# An antibody Fv against a phenylacetic acid degradation protein

The antibody covered a surface near the N-terminus of a phenylacetic acid degradation protein from Actinomycetota: a highly charged tail, a short helix and the loop after it, with parts of the next helix and a strand at the margins.

Target sequence: MEREGPFWDFVAGRAEPPPAARTLGWKLEDVDPSAGTIRIAFEARPEFLNPMGNVQGGFLAAMLDDTLGPALVATLEPDQFAPTIELKVNFLRPARTGTLVGTGRVVHRGGTIAFLEGDLRDAEGTVVATATATARIVRAG

Starting Fv: VH: QVQLQQPGAELVKPGASVKLSCKASGYTFTIYGMNWVKQRPGQGLEWIGNIFPRRRTTHYNEKFKNKATLTVDTSSSTAYMQLSSLTSDDSAVYYCANFTSRGAYWGQGTLVTVSA VL: DIVMTQAAPSVPVTPGESVSISCRSSKSLKDIIGDDNLYWFLQRPGQSPQLLIYRASKRASGVPDRFSGSGSGTAFTLRISRVEAEDVGVYYCLQLLQFPYTFGAGTKLELK

This is the structural model for those sequences.
């Protein structure tokens, strides 16, 4: 099983984080490519708050996208990438500043289409949002 | 195919500075760190430091922190290392190198000779 | 700093023999994803270093299959089966787990 490509270089510190990952405070906590699972820590910053003082849903959606996408990318060959076609998020509870943890998994993967799901939890383990996604697997080049 | 191009030699005087270049091609320059390595004649390899081009984040071996300054020009995909206050101990081959999950790529090295 | 130790400064060898070169680290080189961040290089006289093995066991493109890497954690071995004259040079290990990146002192392979 090869661990090659920009994603693996990013998590190993050989490459700089993508700008979105840096903005979200993205940090890998666990990955199992054979199971298609991942856990990511994020930093919900004060700049993410809506007028009510809760993390705006768009940022929670970005965190879930940056959980589910990498779960799939970790299962791919170095010359493959997987743009998201659809991301559906249910916002269940308010989220505040601080650490949020995303867990994601590949539910099913065909040759060109993958189905993903996951959730986002606060520091106390409470699920604040859930997501499903569809991604297309494309070979570069 | 990753290529790192360095000039072959530089002759410089003690006390001066020199700026070494490393022109990169064959990969996305802004993503990966550019590493610099010193090798004195008959000696081993010493990592000097690296620079990540997008944010210009640098990491230095403490031994070289006051000797080397790493910069980049992202428009030309070129990394630079300036060596200051040169002495005979700075006479060496200096390599630039790219280390990735798929491999490692080295320039041919620049021989810096510090002579009175 | 992670100290990389290559205990043998040189290894004499007769062409056709097999040889092993050892490298130890003062700290495990395994990252969170389970990969060993250990690289092997050959430097032939007058040349820049050439990658042989990356991530402890992966052979670089164009490197003959008589070169193999093994080991994990803190202890690593480069094996060269049926050594050829062009294999003469200095072999270095390098850790890429954490800054500062550090090399071993090198092991010179010499023909007898």
């Amino acid at each position: 099983m090869e661990r090659e490509g920009p994603f693996w270089d990013f998590v190993a510190g050989r490459a700089e984080p993508p700008p979105a990952a840096r903005t979200l405070g993205w940090k890998l906590e666990d990955v199992d490519p054979s199971a298609g699972t991942i856990r990511i820590a994020f930093e919900a910053r004060p700049e993410f708050l809506n007028p009510m003082g809760n993390v705006q849903g768009g940022f929670l959606a970005a965190m879930l996208d940056d959980t589910l996408g990498p779960a799939l990318v970790a299962t791919l060959e170095p010359d493959q990438f997987a743009p998201t076609i659809e991301l559906k998020v249910n916002f269940l509870r308010p989220a505040r500043t601080g650490t949020l943890v995303g867990t994601g998994r590949v539910v099913h993967r065909g040759g060109t289409i993958a189905f993903l799901e996951g959730d986002l939890r606060d520091a106390e383990g409470t699920v604040v949002a859930t997501a499903t996604a569809t991604a297309r697997i494309v070979r570069a080049g | 195919q990753v290529q790192l191009q360095q000039p072959g030699a530089e002759l410089v005087k003690p006390g001066a500075s020199v700026k070494l270049s490393c022109k990169a091609s064959g990969y996305t320059f802004t993503i990966y760190g550019m590493n610099w390595v010193k090798q004195r004649p008959g000696q081993g390899l010493e990592w000097i430091g690296n620079i990540f081009p997008r944010r210009r984040t640098t990491h230095y071996n403490e031994k070289f922190k006051n000797k080397a300054t790493l910069t980049v020009d992202t428009s030309s995909s070129t990394a630079y290392m300036q060596l200051s206050s040169l002495t005979s101990d700075d006479s060496a081959v200096y390599y630039c190198a790219n280390f990735t999950s798929r491999g490692a790529y080295w320039g041919q090295g620049t021989l810096v000779t510090v002579s009175a | 700093d992670i100290v990389m130790t290559q205990a043998a400064p040189s290894v004499p060898v007769t062409p056709g023999e097999s040889v092993s070169i050892s490298c130890r680290s003062s700290k495990s080189l395994k990252d969170i994803i389970g990969d060993d961040n250990l690289y092997w290089f050959l430097q032939r006289p007058g040349q820049s270093p050439q990658l042989l093995i990356y991530r402890a066991s992966k052979r670089a493109s164009g490197v003959p299959d008589r070169f193999s890497g093994s080991g994990s954690g803190t202890a690593f071995t480069l094996r060269i089966s049926r050594v050829e004259a062009e294999d003469v040079g200095v072999y270095y290990c390098l850790q890429l787990l954490q800054f500062p990146y550090t090399f071993g002192a090198g092991t010179k392979l010499e023909l007898k």

Numbering was sequential along each chain and followed no antibody scheme. All structures and binding outcomes were computed predictions about the interface, untested by experiment. Each mutant was made from, and compared with, the best design so far, called the template.

## The target's first helix

The first mutant changed heavy-chain tyrosine 32 to lysine in CDR-H1. The tyrosine had hydrogen-bonded to target Asp9 and rested against Asp9 and Ala15. Computed binding went down sharply. No reliable pose emerged, suggesting that a positive charge near the aspartate could not replace the ring and its hydroxyl.

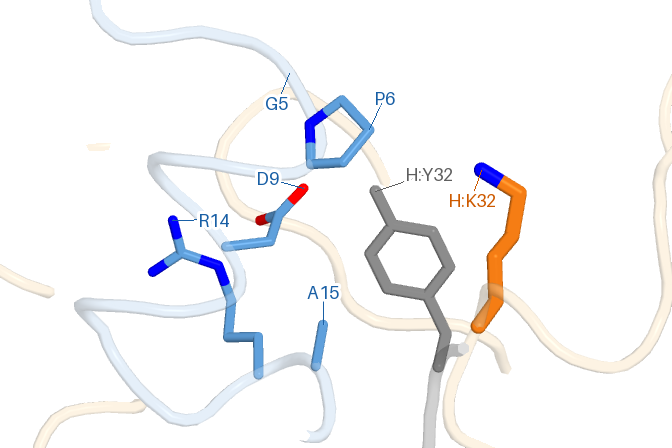
Heavy-chain tyrosine 32 (gray) to lysine (orange), overlaid on the template's pose, with target Asp9, Arg14 and Ala15 in blue. Only one of the repeated predictions is pictured each time, with dashes for its possible hydrogen bonds; the discussion ignores those that don't recur across predictions.

In CDR-L1, light-chain aspartate 31, which grazed target Ala12, was changed to glutamate. The substitution was predicted to be severely damaging, and the complex could not be modelled with confidence. Since the charge was conserved, the extra length was the likely problem.

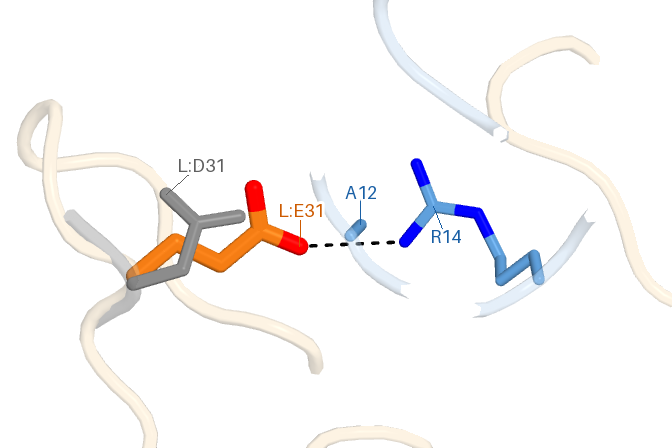
Light-chain aspartate 31 to glutamate, with target Ala12 and Arg14.

At the same position beside target Ala12, light-chain aspartate 31 was changed to tyrosine. Predicted binding was greatly reduced, and the pose was uncertain. Both replacements were larger than aspartate, whose short side chain may have helped shape the loop.

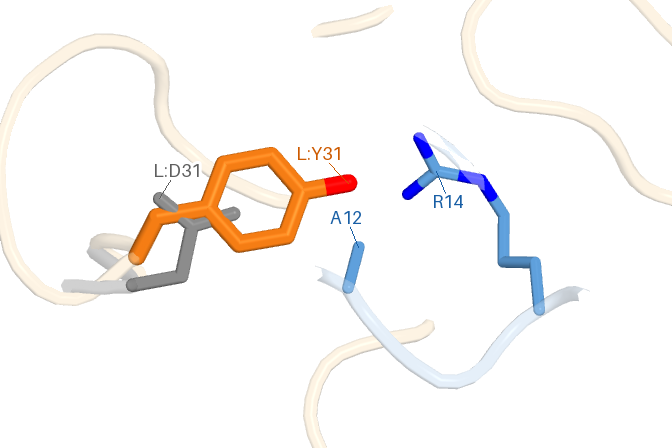
Light-chain aspartate 31 to tyrosine, overlaid on the template's pose, with target Ala12 and Arg14.

## Target Glu16 and Arg22

Heavy-chain arginine 55, in CDR-H2, was changed to serine. The arginine had lain against target Glu16 and Arg22, close to the latter's positive charge. Predicted binding was improved, and this mutant became the template. Ser55 hydrogen-bonded to target Glu16 through both backbone and side chain. The gain probably reflected these bonds together with relief of the repulsion between arginines.

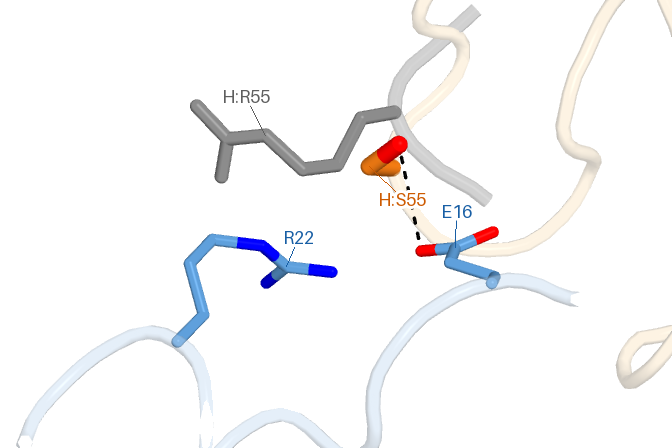
Heavy-chain arginine 55 to serine, with target Glu16 and Arg22.

## Where the tail meets the helix

In CDR-H3, heavy-chain serine 101 was changed to proline. The serine had hydrogen-bonded to the backbone of target Gly5 and held target Asp9 through both its hydroxyl and its backbone. The substitution was predicted to destabilize the complex greatly, leaving no dependable pose. Proline lacks both a hydroxyl and a backbone NH, so it presumably could not sustain this network.

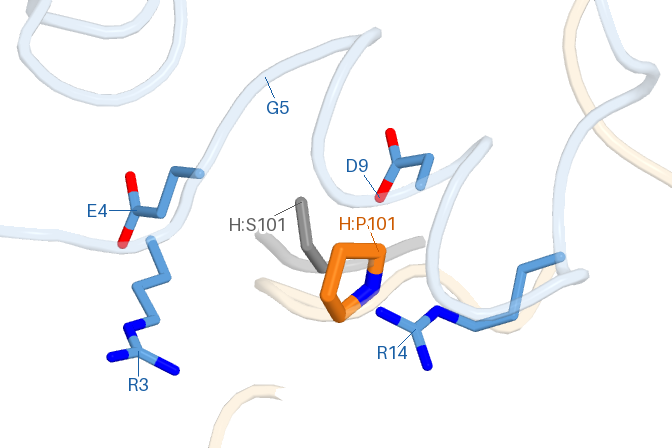
Heavy-chain serine 101 to proline, with target Glu4, Gly5 and Asp9.

Light-chain isoleucine 33, a CDR-L1 residue nestled against target Arg3 and Trp8 in the template, was changed to valine. Computed binding went up, and Val33 was carried forward alongside heavy-chain Ser55. Valine touched the same partners, so the contacts did not explain the gain; a smaller branched side chain may simply have fitted more easily.

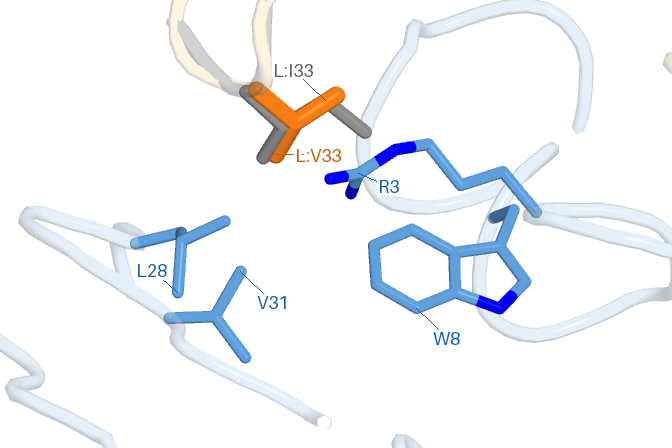
Light-chain isoleucine 33 to valine, with target Arg3, Trp8, Leu28 and Val31.

## The loop from target Arg14 to Glu16

Heavy-chain phenylalanine 99, in CDR-H3 and only lightly touching target Arg14, was changed to tryptophan. Predicted binding was reduced. The contact remained marginal, but the template's backbone hydrogen bond between heavy-chain Gly33 and target Arg14 disappeared, and light-chain Arg55 now lay near that arginine's like charge. The larger ring may have displaced the target loop.

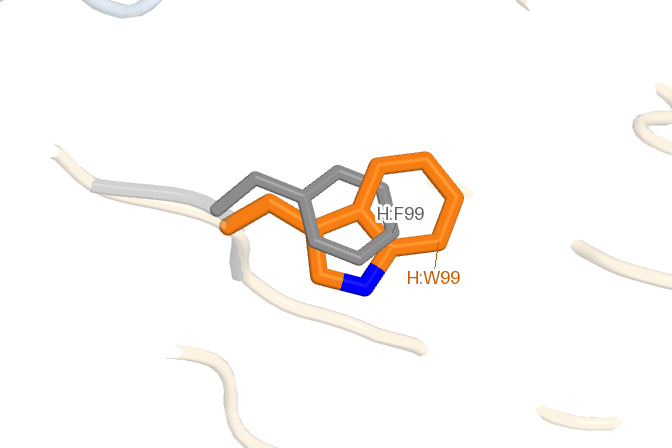
Heavy-chain phenylalanine 99 to tryptophan, with no target residue near enough to be drawn.

The next mutant changed heavy-chain phenylalanine 52 to isoleucine in CDR-H2, where the ring had covered target Ala15 and Glu16. Computed binding went down steeply. The antibody could not be placed reliably, perhaps because a branched side chain offered the loop poorer support than a flat ring.

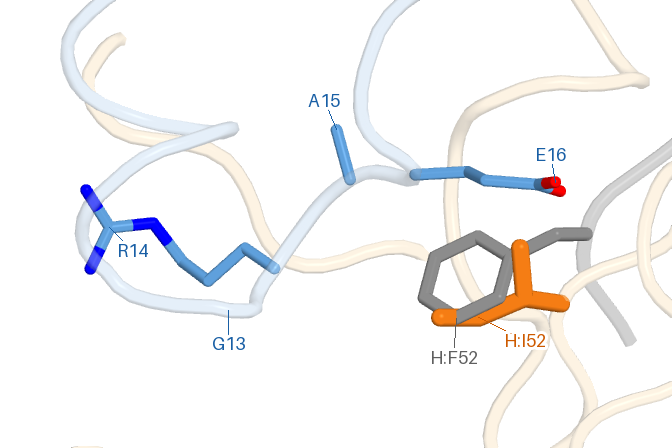
Heavy-chain phenylalanine 52 to isoleucine, with target Gly13, Arg14, Ala15 and Glu16.

In CDR-L3, light-chain leucine 96, which brushed target Ala12 and Arg14, was changed to lysine. This was predicted to be highly damaging, and no convincing arrangement of the complex resulted. Placing a positive charge near target Arg14 was a plausible cause.

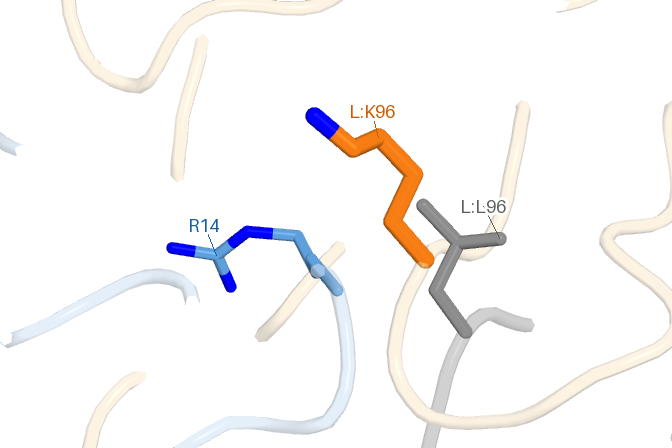
Light-chain leucine 96 to lysine, with target Arg14.

Heavy-chain serine 55, hydrogen-bonded to target Glu16, was changed to aspartate. Predicted binding was much reduced. Asp55 kept the backbone bond and formed a salt bridge with target Arg22, while heavy-chain Arg54 gained contact with target Glu16. However, the side-chain bond to Glu16 gave way to a close pairing of negative charges. With opposite target charges nearby, either arginine or aspartate met a like charge, which probably explained the preference for neutral serine.

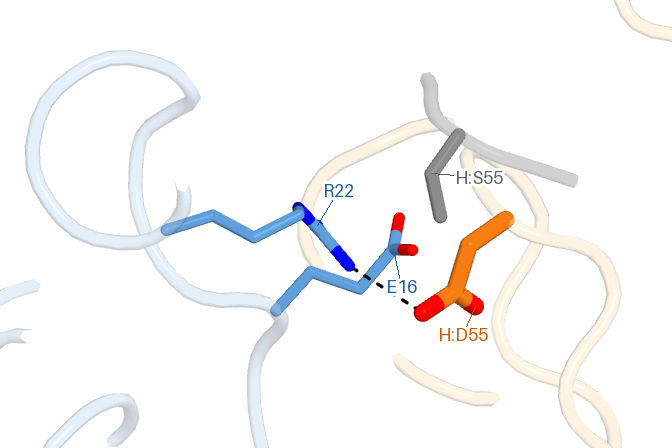
Heavy-chain serine 55 to aspartate, with target Glu16 and Arg22.

Light-chain asparagine 37, in CDR-L1, was changed to valine. Its amide had hydrogen-bonded to target Arg14. The substitution was predicted to destabilize the complex. Valine only skimmed the arginine, and its lack of a side-chain hydrogen-bond acceptor was the likely cost.

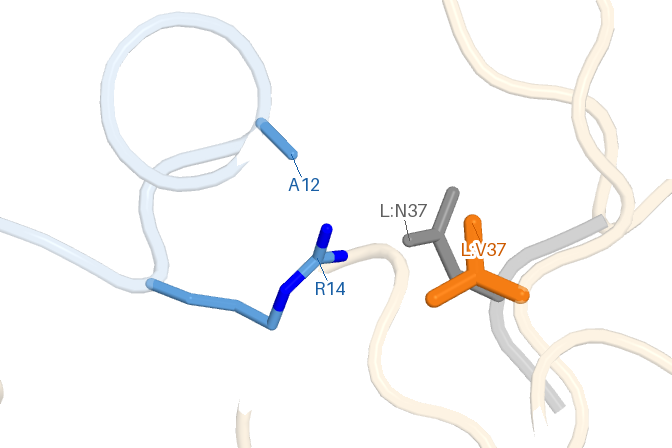
Light-chain asparagine 37 to valine, with target Ala12 and Arg14.

## The charged tail

In CDR-L2, light-chain arginine 55 was changed to tyrosine. The arginine had formed a salt bridge with target Glu4 and hydrogen bonds to the backbone of Glu2 and Arg3. Computed binding went down. Tyrosine hydrogen-bonded to target Arg14 instead, apparently too little compensation for releasing the tail.

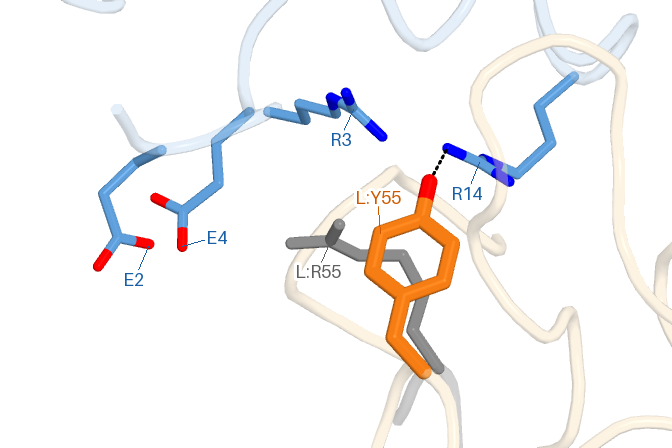
Light-chain arginine 55 to tyrosine, with target Glu2, Arg3, Glu4 and Arg14.

## CDR-H3 beside target Asp9 and Arg14

Heavy-chain threonine 100, in glancing contact with target Asp9 and Arg14, was changed to glutamine. Predicted binding was sharply reduced. Those contacts stayed slight, but heavy-chain Ser101 lost a hydrogen bond to target Asp9, light-chain Val33 left target Trp8, and light-chain Tyr39 replaced Asn37 in bonding to target Arg14. The longer side chain seemed to disturb the surrounding interface.

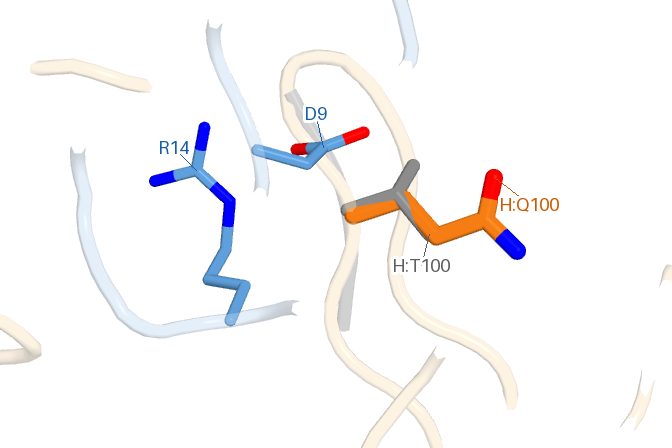
Heavy-chain threonine 100 to glutamine, with target Asp9 and Arg14.

Another mutant changed heavy-chain threonine 100 to proline, beside the same target pair. It was predicted to destabilize the complex strongly. Proline still grazed both residues, but the backbone bond between heavy-chain Gly33 and target Arg14 was lost, possibly because the rigid ring altered the shape of CDR-H3.

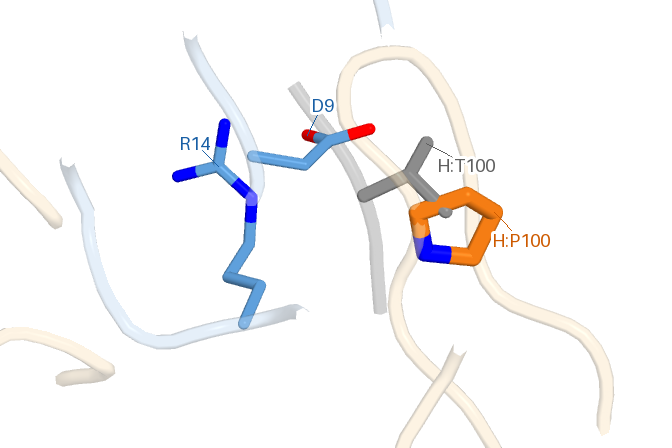
Heavy-chain threonine 100 to proline, with target Asp9 and Arg14.

Changing heavy-chain threonine 100 to tyrosine put an aromatic ring at this lightly contacting site. Computed binding went far down. The contacts were essentially unchanged and offered no explanation.

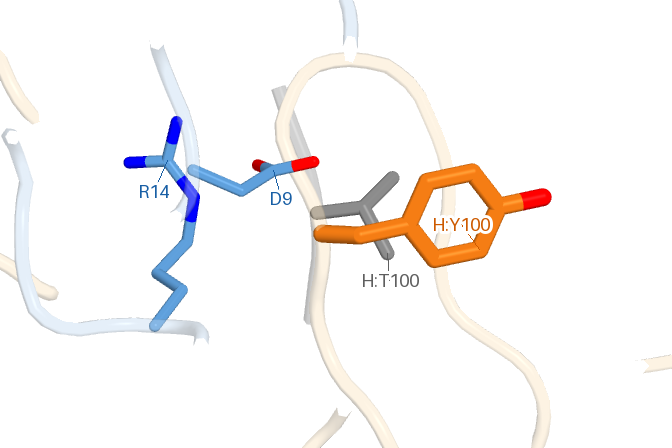
Heavy-chain threonine 100 to tyrosine, with target Asp9 and Arg14.

Heavy-chain threonine 100 was also changed to lysine, adding a charge near target Asp9 and Arg14. The substitution was predicted to be very damaging. Lysine hardly engaged either residue, and heavy-chain Ser101 lost a bond to target Asp9. Light-chain Tyr54 and Arg55 switched from target Glu4 to Glu2, which light-chain Lys58 also touched. Taken together, these dissimilar replacements suggested that threonine's compact, polar shape supported the conformation of CDR-H3.

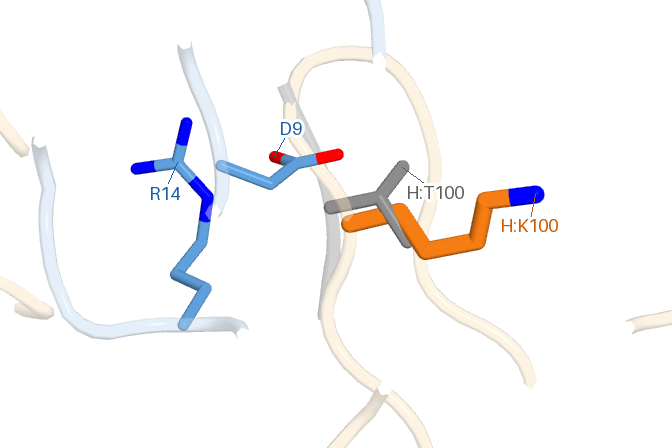
Heavy-chain threonine 100 to lysine, with target Asp9 and Arg14.

## The target strand

Light-chain isoleucine 32, in CDR-L1, was changed to valine. The isoleucine had leaned on target Leu28 and Glu29. Predicted binding was reduced. Valine only just reached target Val11, Leu28 and Glu29, suggesting that isoleucine's extra carbon was needed here, unlike at neighbouring position 33.

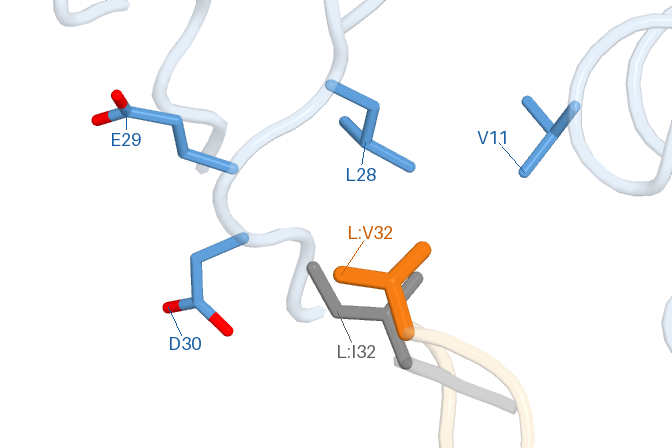
Light-chain isoleucine 32 to valine, with target Val11, Leu28, Glu29 and Asp30.

## The whole interface

The best design carried two substitutions, heavy-chain arginine 55 to serine and light-chain isoleucine 33 to valine. Its predicted binding was greatly improved over the start, although its interface was modelled with only moderate confidence.

Final Fv: VH: QVQLQQPGAELVKPGASVKLSCKASGYTFTIYGMNWVKQRPGQGLEWIGNIFPRSRTTHYNEKFKNKATLTVDTSSSTAYMQLSSLTSDDSAVYYCANFTSRGAYWGQGTLVTVSA VL: DIVMTQAAPSVPVTPGESVSISCRSSKSLKDIVGDDNLYWFLQRPGQSPQLLIYRASKRASGVPDRFSGSGSGTAFTLRISRVEAEDVGVYYCLQLLQFPYTFGAGTKLELK

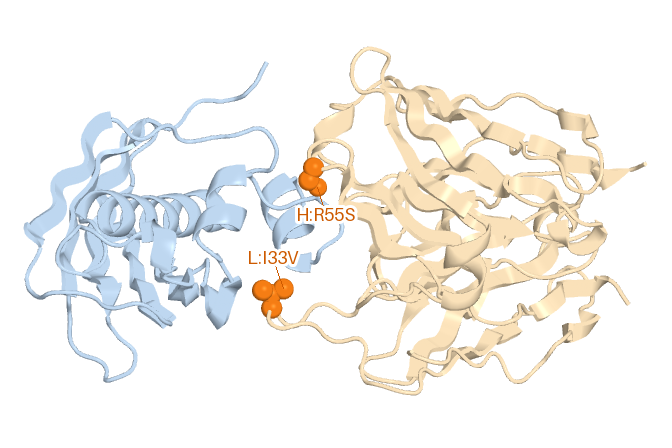
The final complex, with the target pale blue, the antibody pale orange, and heavy-chain Ser55 and light-chain Val33 as orange spheres.

On the heavy chain, the predictions favored aromatic Tyr32 against target Asp9 and Ala15, and Phe52 against target Ala15 and Glu16. Small, neutral hydrogen-bonding side chains suited position 101, facing target Gly5 and Asp9, and position 55, near target Glu16 and Arg22. Backbone bonds from heavy-chain Ile31 and Gly33 held the target loop.

On the light chain, they favored hydrophobic side chains of closely matched size: isoleucine at 32 for the target strand and valine at 33 for target Arg3 and Trp8. Polar partners met the target's charges, with light-chain Asp35 at target Arg3, Asn37 at target Arg14, and Tyr54 and Arg55 at target Glu4.

The predictions argued against a charge at heavy-chain 55, lysine at light-chain 96, proline at heavy-chain 100 or 101, and added bulk at light-chain Asp31 or heavy-chain Phe99 and Thr100, even though those three residues scarcely touched the target.